# Antibody swaps against an acyl carrier protein

The binder, an antibody Fv, covers a largely helical surface of an acyl carrier protein from the Bacteroidota/Chlorobiota group. Exposed leucines lie at one end of this surface, and acidic side chains lead into a loop at the other.

Target: MKEKIIGIMAEVFEMPINEFPTEITQGNIENWDSLKHLNLIVELEDAFDKSFEPEEIGEMTSMDKIIEMIEK

Starting design: VH: QVQLQQSGPRLVRPSQTLSLTCAISGDSVDTFLVGWSWIRQSPSRGLEWLGRTIYVDRWHNDYAVSVKSRITVNPDTSRNQFTLQLNSVTPEDTALYYCARSSFLEIRGAFDYWGQGTLVTVSS VL: QSALTQPASVSGSPGQSITISCTGTSSGGVRLRRVSWYQQHPDKAPKVLLYDNSKRPSGVSSRFSGSKSGNTASLTISGLQAEDQADYHCSSRANYTTWVFGGGTKLTVL

In silico complex, binder last:
């Protein structure tokens, strides 16, 4: 699961996978702005066949939170 | 109620720049997370998305690969409109051009409002 | 050539149901993402019928329904009416910032 999410992030954020920090959070990735966040959510919804609520979208700003919302 | 009104010339000579304008009422061109796109339609290509401008914390532009080297989409907040400029046109750019609105928050980025269309012919 | 494949035409009689398919290109990393559908009457701009595969905007009849399975999306029109005679277009993201359309389907109501 984590590898699939990182692949999607790399495409959306337009950055190489090897440049990702150990702790993947919005605060640790400069390219992760508001528009890219929404684009990431759209790609995650499609990739995992999910529909996230606005409140959940706002919380999905780290790898741990993203995995939590996908497995919910 | 959102309405999009298009204007611009209908005949452009090859190698010139095609310029179209889309005036907005019932919304603002800088509304948060609302994209403003140009889409064209021809018998040979069907509907073809060309590009958009969108305001978040700053202006972002996204363009189709097929036209990326020739296209510019510009917002104009003072007139509440946005424009298409397509440089170096050829007869293959002859099409019916539409502007369209998309909102991530309302309709997940689908195109919910469209202009009336402008048929642009590229011919010498 | 369109990135999404639709049948060129379909036909049906009033009261029947019809389905229009929209298929992504074969393999190679281009997959069909969430689909929107547009209705276009002659000399008119397209009008959104469905988004997010199956959701209807306010004011769109429940006779229009949609689904997506794997690399194929479907628009179903039930209780076919004369005014449903139009062109129908599917659309999907090509990637996170760009869009593609199907080639369009002409629906004839006989």
């Amino acid at each position: 699961m984590k590898e699939k999410i990182i692949g999607i992030m790399a495409e959306v954020f337009e950055m190489p996978i090897n440049e990702f920090p150990t702790e993947i959070t919005q605060g640790n990735i400069e390219n992760w702005d508001s528009l890219k966040h929404l684009n990431l959510i759209v790609e995650l919804e499609d990739a995992f066949d999910k529909s996230f609520e606005p409140e959940e979208i706002g919380e999905m700003t780290s790898m741990d939170k993203i995995i939590e919302m996908i497995e919910k | 109620q959102v309405q999009l009104q298009q204007s611009g010339p209908r005949l452009v000579r090859p190698s010139q720049t095609l310029s179209l304008t889309c005036a907005i009422s019932g919304d603002s061109v800088d509304t948060f997370l609302v994209g403003w796109s140009w889409i064209r339609q021809s018998p040979s290509r069907g509907l073809e998305w060309l590009g958009r401008t969108i305001y978040v914390d700053r202006w972002h532009n996204d363009y189709a690969v097929s036209v990326k080297s020739r296209i510019t989409v510009n917002p104009d907040t003072s007139r509440n409109q946005f424009t298409l400029q397509l440089n170096s046109v050829t007869p293959e750019d002859t099409a019916l051009y539409y502007c369209a609105r998309s909102s991530f928050l309302e309709i997940r980025g689908a195109f919910d409002y469209w202009g009336q269309g402008t048929l642009v012919t590229v011919s010498s | 050539q369109s990135a999404l494949t639709q049948p060129a035409s379909v036909s049906g009689s009033p009261g029947q149901s019809i389905t229009i398919s929209c298929t992504g290109t074969s393999s190679g990393g281009v997959r069909l993402r969430r689909v929107s559908w547009y209705q276009q009457h002659p000399d008119k701009a397209p009008k959104v019928l469905l988004y997010d595969n199956s959701k209807r905007p306010s004011g769109v009849s429940s006779r229009f329904s949609g689904s997506k399975s794997g690399n194929t999306a479907s628009l179903t029109i039930s209780g076919l009416q004369a005014e449903d005679q139009a062109d129908y277009h599917c659309s999907s993201r090509a990637n996170y910032t760009t869009w593609v359309f199907g080639g369009g389907t002409k629906l004839t109501v006989l």

All structures and outcomes here come from computation, not measurement. Numbering is sequential along each chain. Binder residues carry VH or VL, and unprefixed residues belong to the target.

Initially, VH Leu33, VH Val56 and VH His60 cover Ser34, Leu35 and Leu38, while VL Arg93 and VL Tyr96 occupy the middle of the site. Four further arginines face Glu43, Glu45 and Asp46. Each variant is built on, and compared with, the best design so far: the incumbent.

## VL T97N

Bearing VL T97N, the binder is predicted to hold the target with about unchanged strength. The threonine, in CDR-L3, only grazes Asn39, and asparagine finds no lasting partner, so little seems to be at stake. The starting design remains the incumbent.

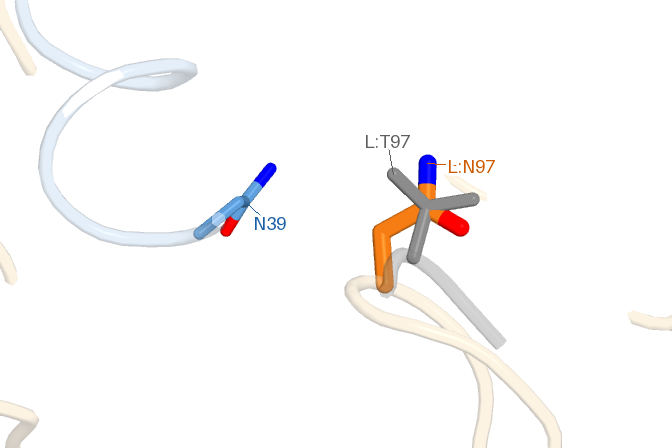
VL T97N beside Asn39, with the old side chain gray, the new one orange and the target's residues blue. Here and below, any dashes link polar atoms that lie close in one sampled model; a bond that most other predictions lack is treated as absent in the text.

## VL R93H and VL Y96Q

Checked in silico, VL R93H with VL Y96Q looks like a downgrade. In the incumbent's CDR-L3, VL Arg93 rests on Val42, and VL Tyr96 on Val12, Asn39 and Glu43. The variant cannot be placed reliably on the target, so its contacts are unknown and neither swap can be singled out. Both are dropped.

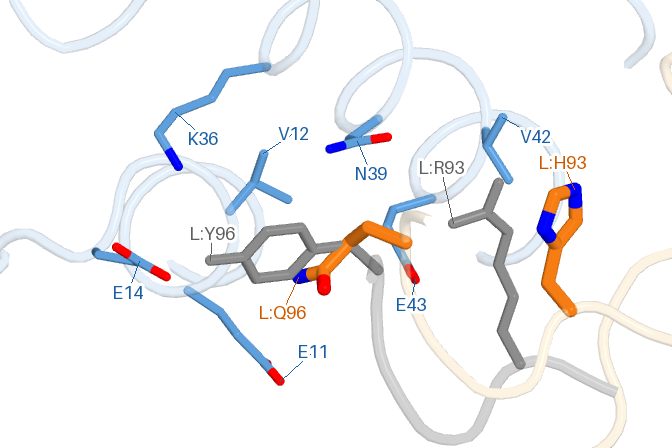
VL R93H and VL Y96Q near Val12, Asn39, Val42 and Glu43.

## VH F104L and VL R31G

Given VH F104L and VL R31G, the variant is expected to fall short of the incumbent in binding. VH Phe104, in CDR-H3, has no stable contact, whereas VL Arg31, in CDR-L1, forms a salt bridge with Asp46. Losing that charge is a plausible cause, but the swaps come together and the model yields no dependable pose. Neither is kept.

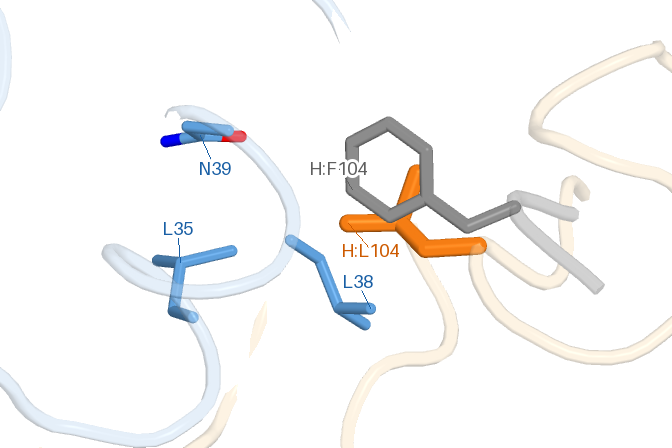
VH F104L with Leu35, Leu38 and Asn39.

## VL Y96G

With VL Y96G, the binder's modelled affinity is about the same. Glycine gives up the ring's packing against Val12, Asn39 and Glu43, and merely brushes Asn39, Val42 and Glu43. The tyrosine apparently contributes less than its contacts suggest. The incumbent stands.

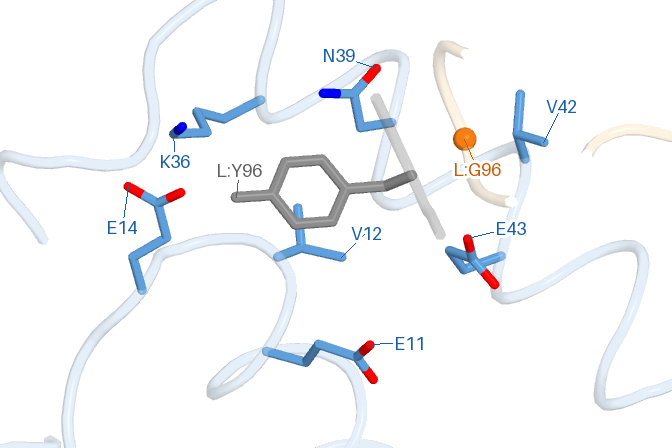
VL Y96G near Val12, Asn39, Val42 and Glu43.

## VL R33K and VL Y96P

In silico, VL R33K with VL Y96P looks like a wash. In CDR-L1, lysine preserves the arginine's salt bridge to Glu43 and its contact with Asp46, suggesting that either cation serves in this setting. Proline lies against Asn39 and Glu43 but misses Val12, which tyrosine reaches. Neither swap is carried forward.

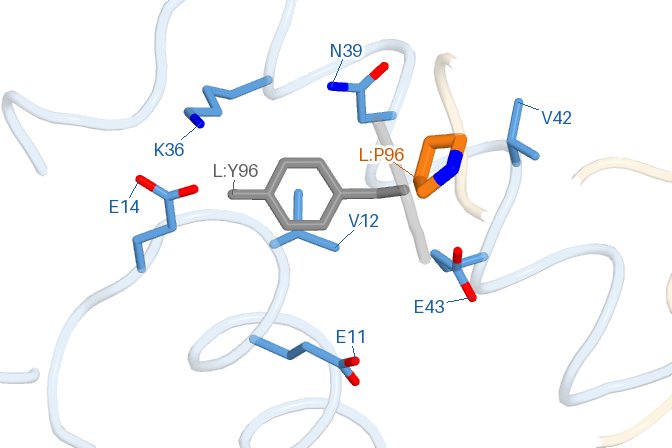
VL Y96P near Val12, Asn39 and Glu43.

## VH F104M and VL Y96H

Given VH F104M and VL Y96H, the variant is expected to surpass the incumbent in binding. Histidine retains the tyrosine's packing and adds hydrogen bonds with Glu43, including one involving backbone. A compact polar ring may suit this acidic neighbour. Flexible methionine lightly touches Leu35 and Leu38, where phenylalanine has no steady contact.

Elsewhere, VH Phe32 gains Ser34 and VH Leu33 gains Ser34 and Leu35, while VH Val56 leaves Ser34 and VL Arg34 loses its bond to the Glu45 backbone. Credit belongs to the pair, and both swaps enter the incumbent.

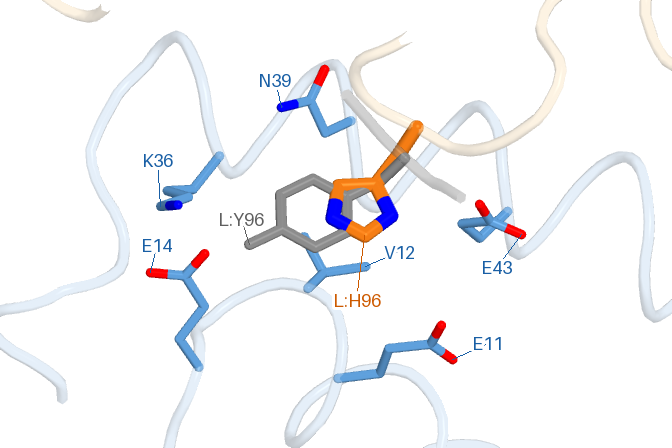
VL Y96H with Val12, Asn39 and Glu43.

## VH R108L

Bearing VH R108L, the binder is predicted to bind less strongly. VH Arg108 reaches from CDR-H3 to form a salt bridge with Glu45, whereas the shorter, uncharged leucine makes no persistent contact. VL Arg34 also loses its hold on Ser51. The missing charge pair probably matters, and arginine stays.

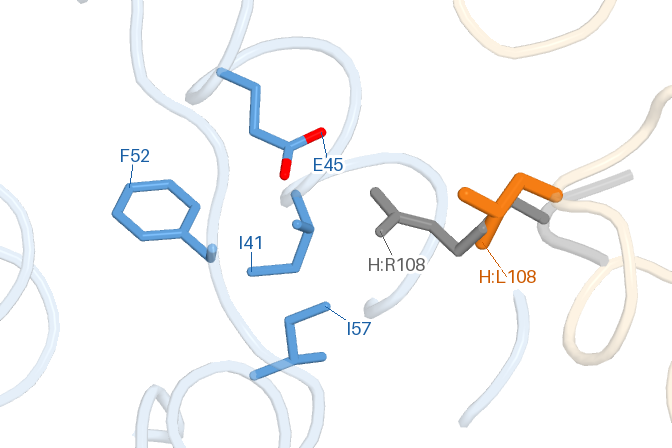
VH R108L near Ile41, Glu45, Phe52 and Ile57.

## VH L33I and VH L105I

Assessed computationally, VH L33I with VH L105I looks like a step down. VH Leu33, in CDR-H1, spans Ser34, Leu35 and Leu38, but isoleucine keeps only Leu38. In CDR-H3, the faint touch of VH Leu105 on Leu38 disappears. VL Arg34 also trades Ser51 for the Glu45 backbone. Branching nearer the main chain may fit poorly at either position, and both swaps are discarded.

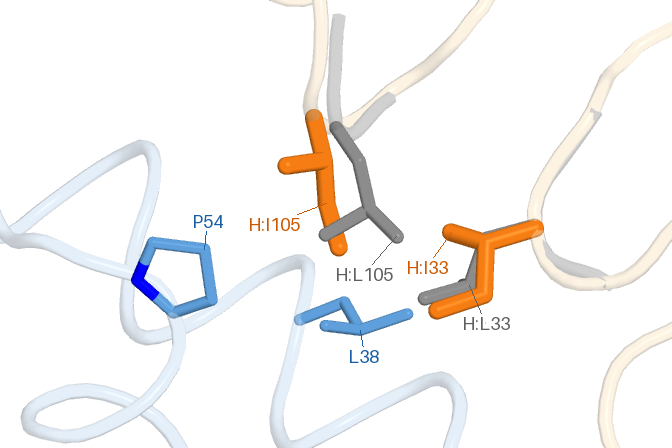
VH L33I and VH L105I near Leu38 and Pro54, with the old binder overlaid on the new pose.

## VH V56A and VL R34K

With VH V56A and VL R34K, the variant is expected to bind far better than the incumbent. In CDR-H2, alanine keeps the valine's contact with Leu35. In CDR-L1, lysine preserves packing against Glu45 and Ser51 and hydrogen bonds to Ser51 and the Lys50 backbone, but lacks the arginine's salt bridge to Glu45. VL His96 gains Val42. These modest changes do not explain so large a gain. Both swaps are carried forward.

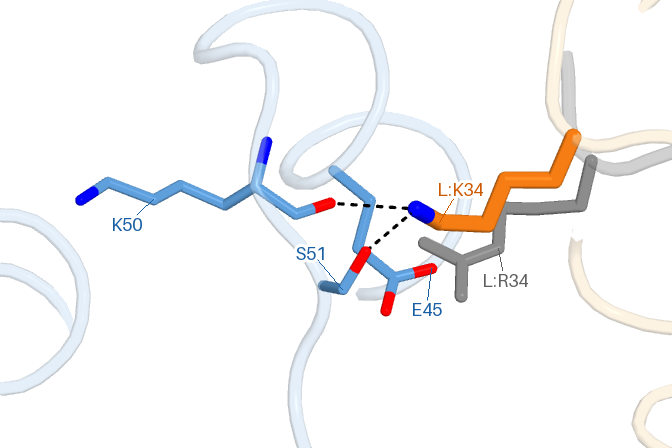
VL R34K with Glu45, Lys50 and Ser51.

## VL K34R and VL H96P

Carrying VL K34R and VL H96P, the binder is predicted to bind far less strongly. Of the lysine's contacts, arginine keeps only the bond to the Lys50 backbone. Proline, which cannot donate hydrogen bonds, still meets Asn39 and Glu43 but loses the histidine's bonds to Glu43 and its packing against Val12 and Val42. Either set of losses could contribute, and the incumbent stays.

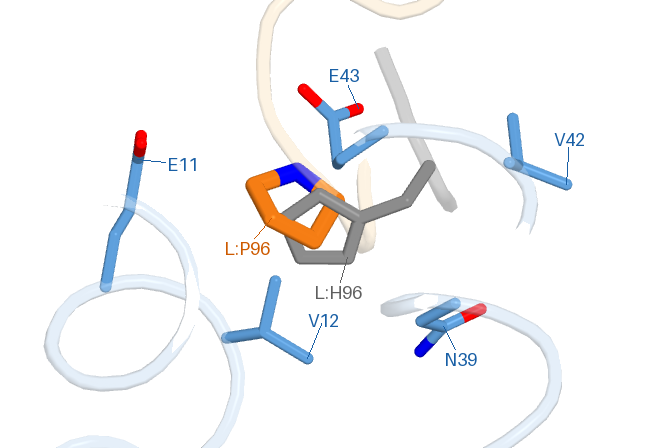
VL H96P near Val12, Asn39, Val42 and Glu43.

## VH R108D and VL R93E

Checked in silico, VH R108D with VL R93E looks like a severe downgrade. The arginines that pair with Glu45 and rest on Val42 both become acids. Repulsion from this acidic surface is a reasonable inference, although there is no trustworthy pose to show it. Neither swap is retained.

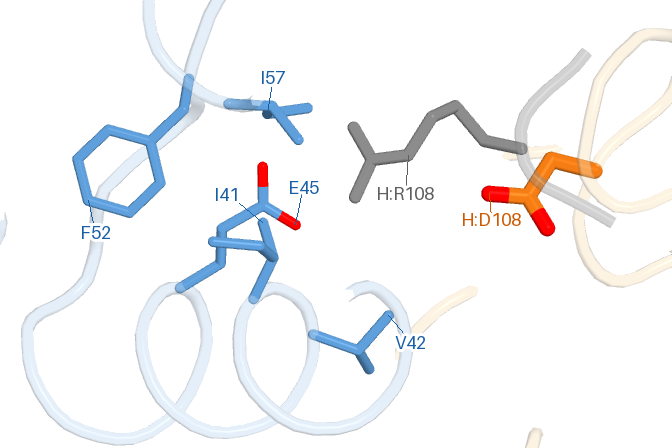
VH R108D near Val42, Glu45, Phe52 and Ile57.

## VH R108Y and VL R31H

Given VH R108Y and VL R31H, the variant is expected to trail the incumbent in binding. The arginines' salt bridges to Glu45 and Asp46 give way to glancing contacts, tyrosine with Pro54 and histidine with Asp46. VL Lys34 picks up a bridge to Glu45 but releases the Lys50 backbone. Largely neutral rings seem poor substitutes for long cations here, and both arginines stay.

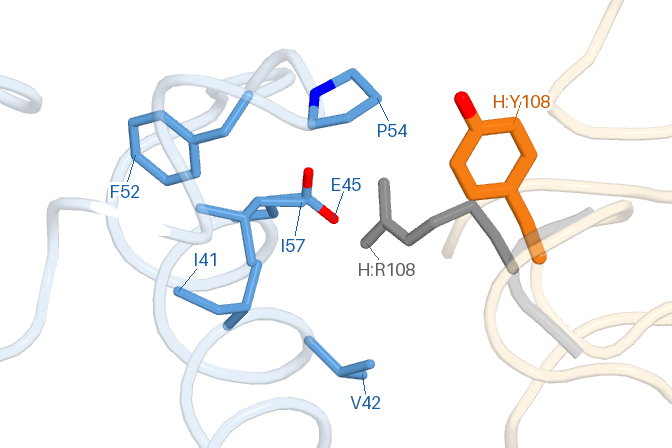
VH R108Y near Glu45, Phe52, Pro54 and Ile57.

## VL R33N

Bearing VL R33N, the binder has much weaker predicted affinity. In the incumbent, VL Arg33 bridges both Glu43 and Asp46, whereas short, neutral asparagine only rests against Asp46. VL Lys34 gains a bridge to Glu45 but loses Ser51, and VL His96 loses Val42. This single swap suggests that the cation both binds the acids and steadies its neighbours. Arginine is kept.

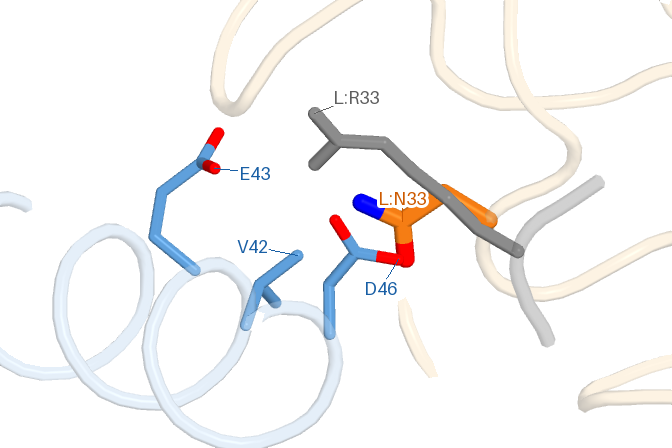
VL R33N with Val42, Glu43 and Asp46.

## VH L33G

In the models, VH L33G looks like an upgrade. Glycine surrenders the leucine's packing against Ser34, Leu35 and Leu38, and only skims Leu38. However, VH Phe32 now reaches Leu38, VH Ala56 meets Ser34, and VH Asp57 hydrogen-bonds to Ser34 and no longer sits near the like charge of Asp33.

Removing the side chain may let the neighbouring loops settle more favorably, even though VH Leu105 loses packing with Leu38, and VL Lys34 with Ser51. This variant becomes the incumbent.

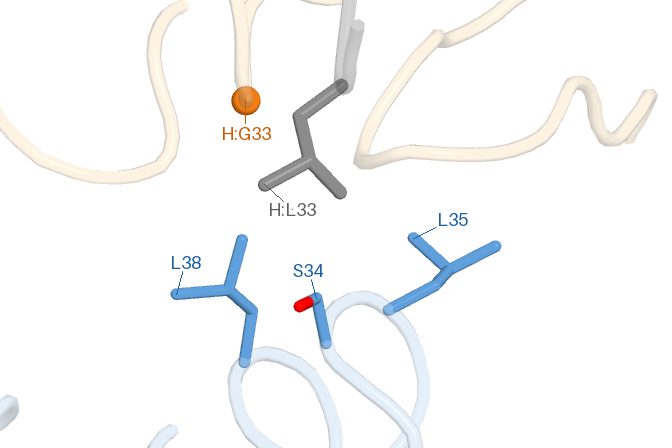
VH L33G with Ser34, Leu35 and Leu38.

## VL R33H and VL K34Y

Given VL R33H and VL K34Y, the variant is expected to fall far short of the incumbent in binding. Histidine scarcely reaches Glu43 and Asp46, forfeiting the salt bridges. Tyrosine abandons Lys50 and Ser51, lying against Val42, Glu45 and Asp46 and bonding to the backbone of Val42 and Asp46. Among other shifts, VH Arg108 loses its bond to the Phe52 backbone. The new contacts apparently cannot make up for the lost cations, and both swaps are dropped.

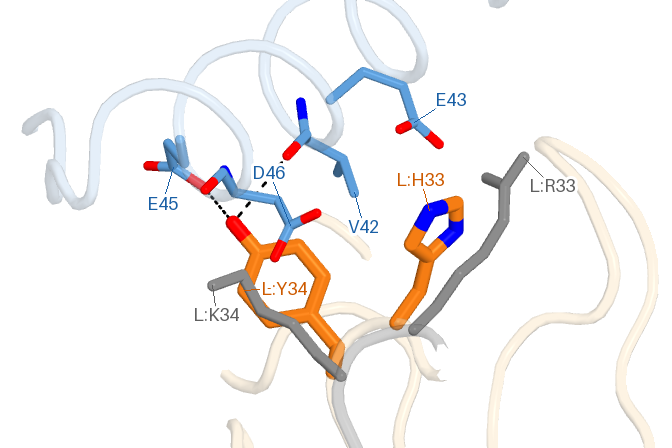
VL R33H and VL K34Y near Val42, Glu43, Glu45 and Asp46, with the old binder overlaid on the new pose.

## The final design and what the target wants

The best design overall carries VH L33G, VH V56A, VH F104M, VL R34K and VL Y96H. It is predicted to bind far better than the start, with a confidently modelled interface.

Final design: VH: QVQLQQSGPRLVRPSQTLSLTCAISGDSVDTFGVGWSWIRQSPSRGLEWLGRTIYADRWHNDYAVSVKSRITVNPDTSRNQFTLQLNSVTPEDTALYYCARSSMLEIRGAFDYWGQGTLVTVSS VL: QSALTQPASVSGSPGQSITISCTGTSSGGVRLRKVSWYQQHPDKAPKVLLYDNSKRPSGVSSRFSGSKSGNTASLTISGLQAEDQADYHCSSRANHTTWVFGGGTKLTVL

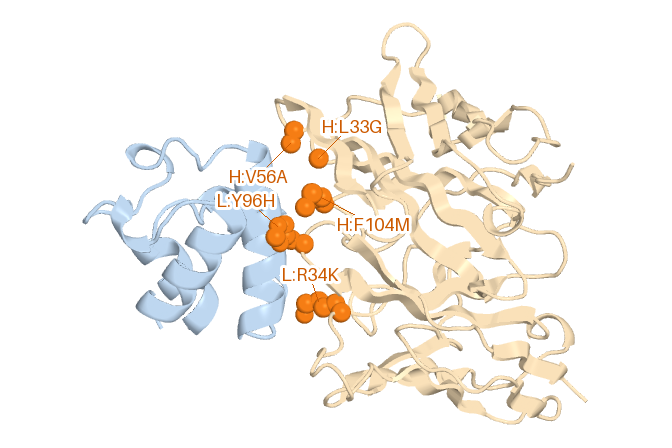
The final complex, with the target pale blue, the binder pale orange and side chains that differ from the start as orange spheres.

The predictions favor long, positive side chains over the acidic patch: VL Arg33 at Glu43 and Asp46, VH Arg108 at Glu45 and, on evidence from paired swaps only, VL Arg31 at Asp46. The best design also places VL Lys34 at the Lys50 backbone and Ser51, VL Arg93 on Val42, and a hydrogen-bonding histidine at VL 96 beside Glu43, though no variant isolates their contributions.

Around Ser34, Leu35 and Leu38, the predictions favor fit over bulk. Glycine at VH 33 and alanine at VH 56 accompany packing by VH Phe32, VH Ile54, VH His60 and VH Met104. At the edge, VH Asp57 bonds to Ser34 and VH Arg58 pairs with Asp33.

The changes to avoid are neutral or acidic replacements for the cations facing the target's acids. Every variant that includes one is predicted to bind less well.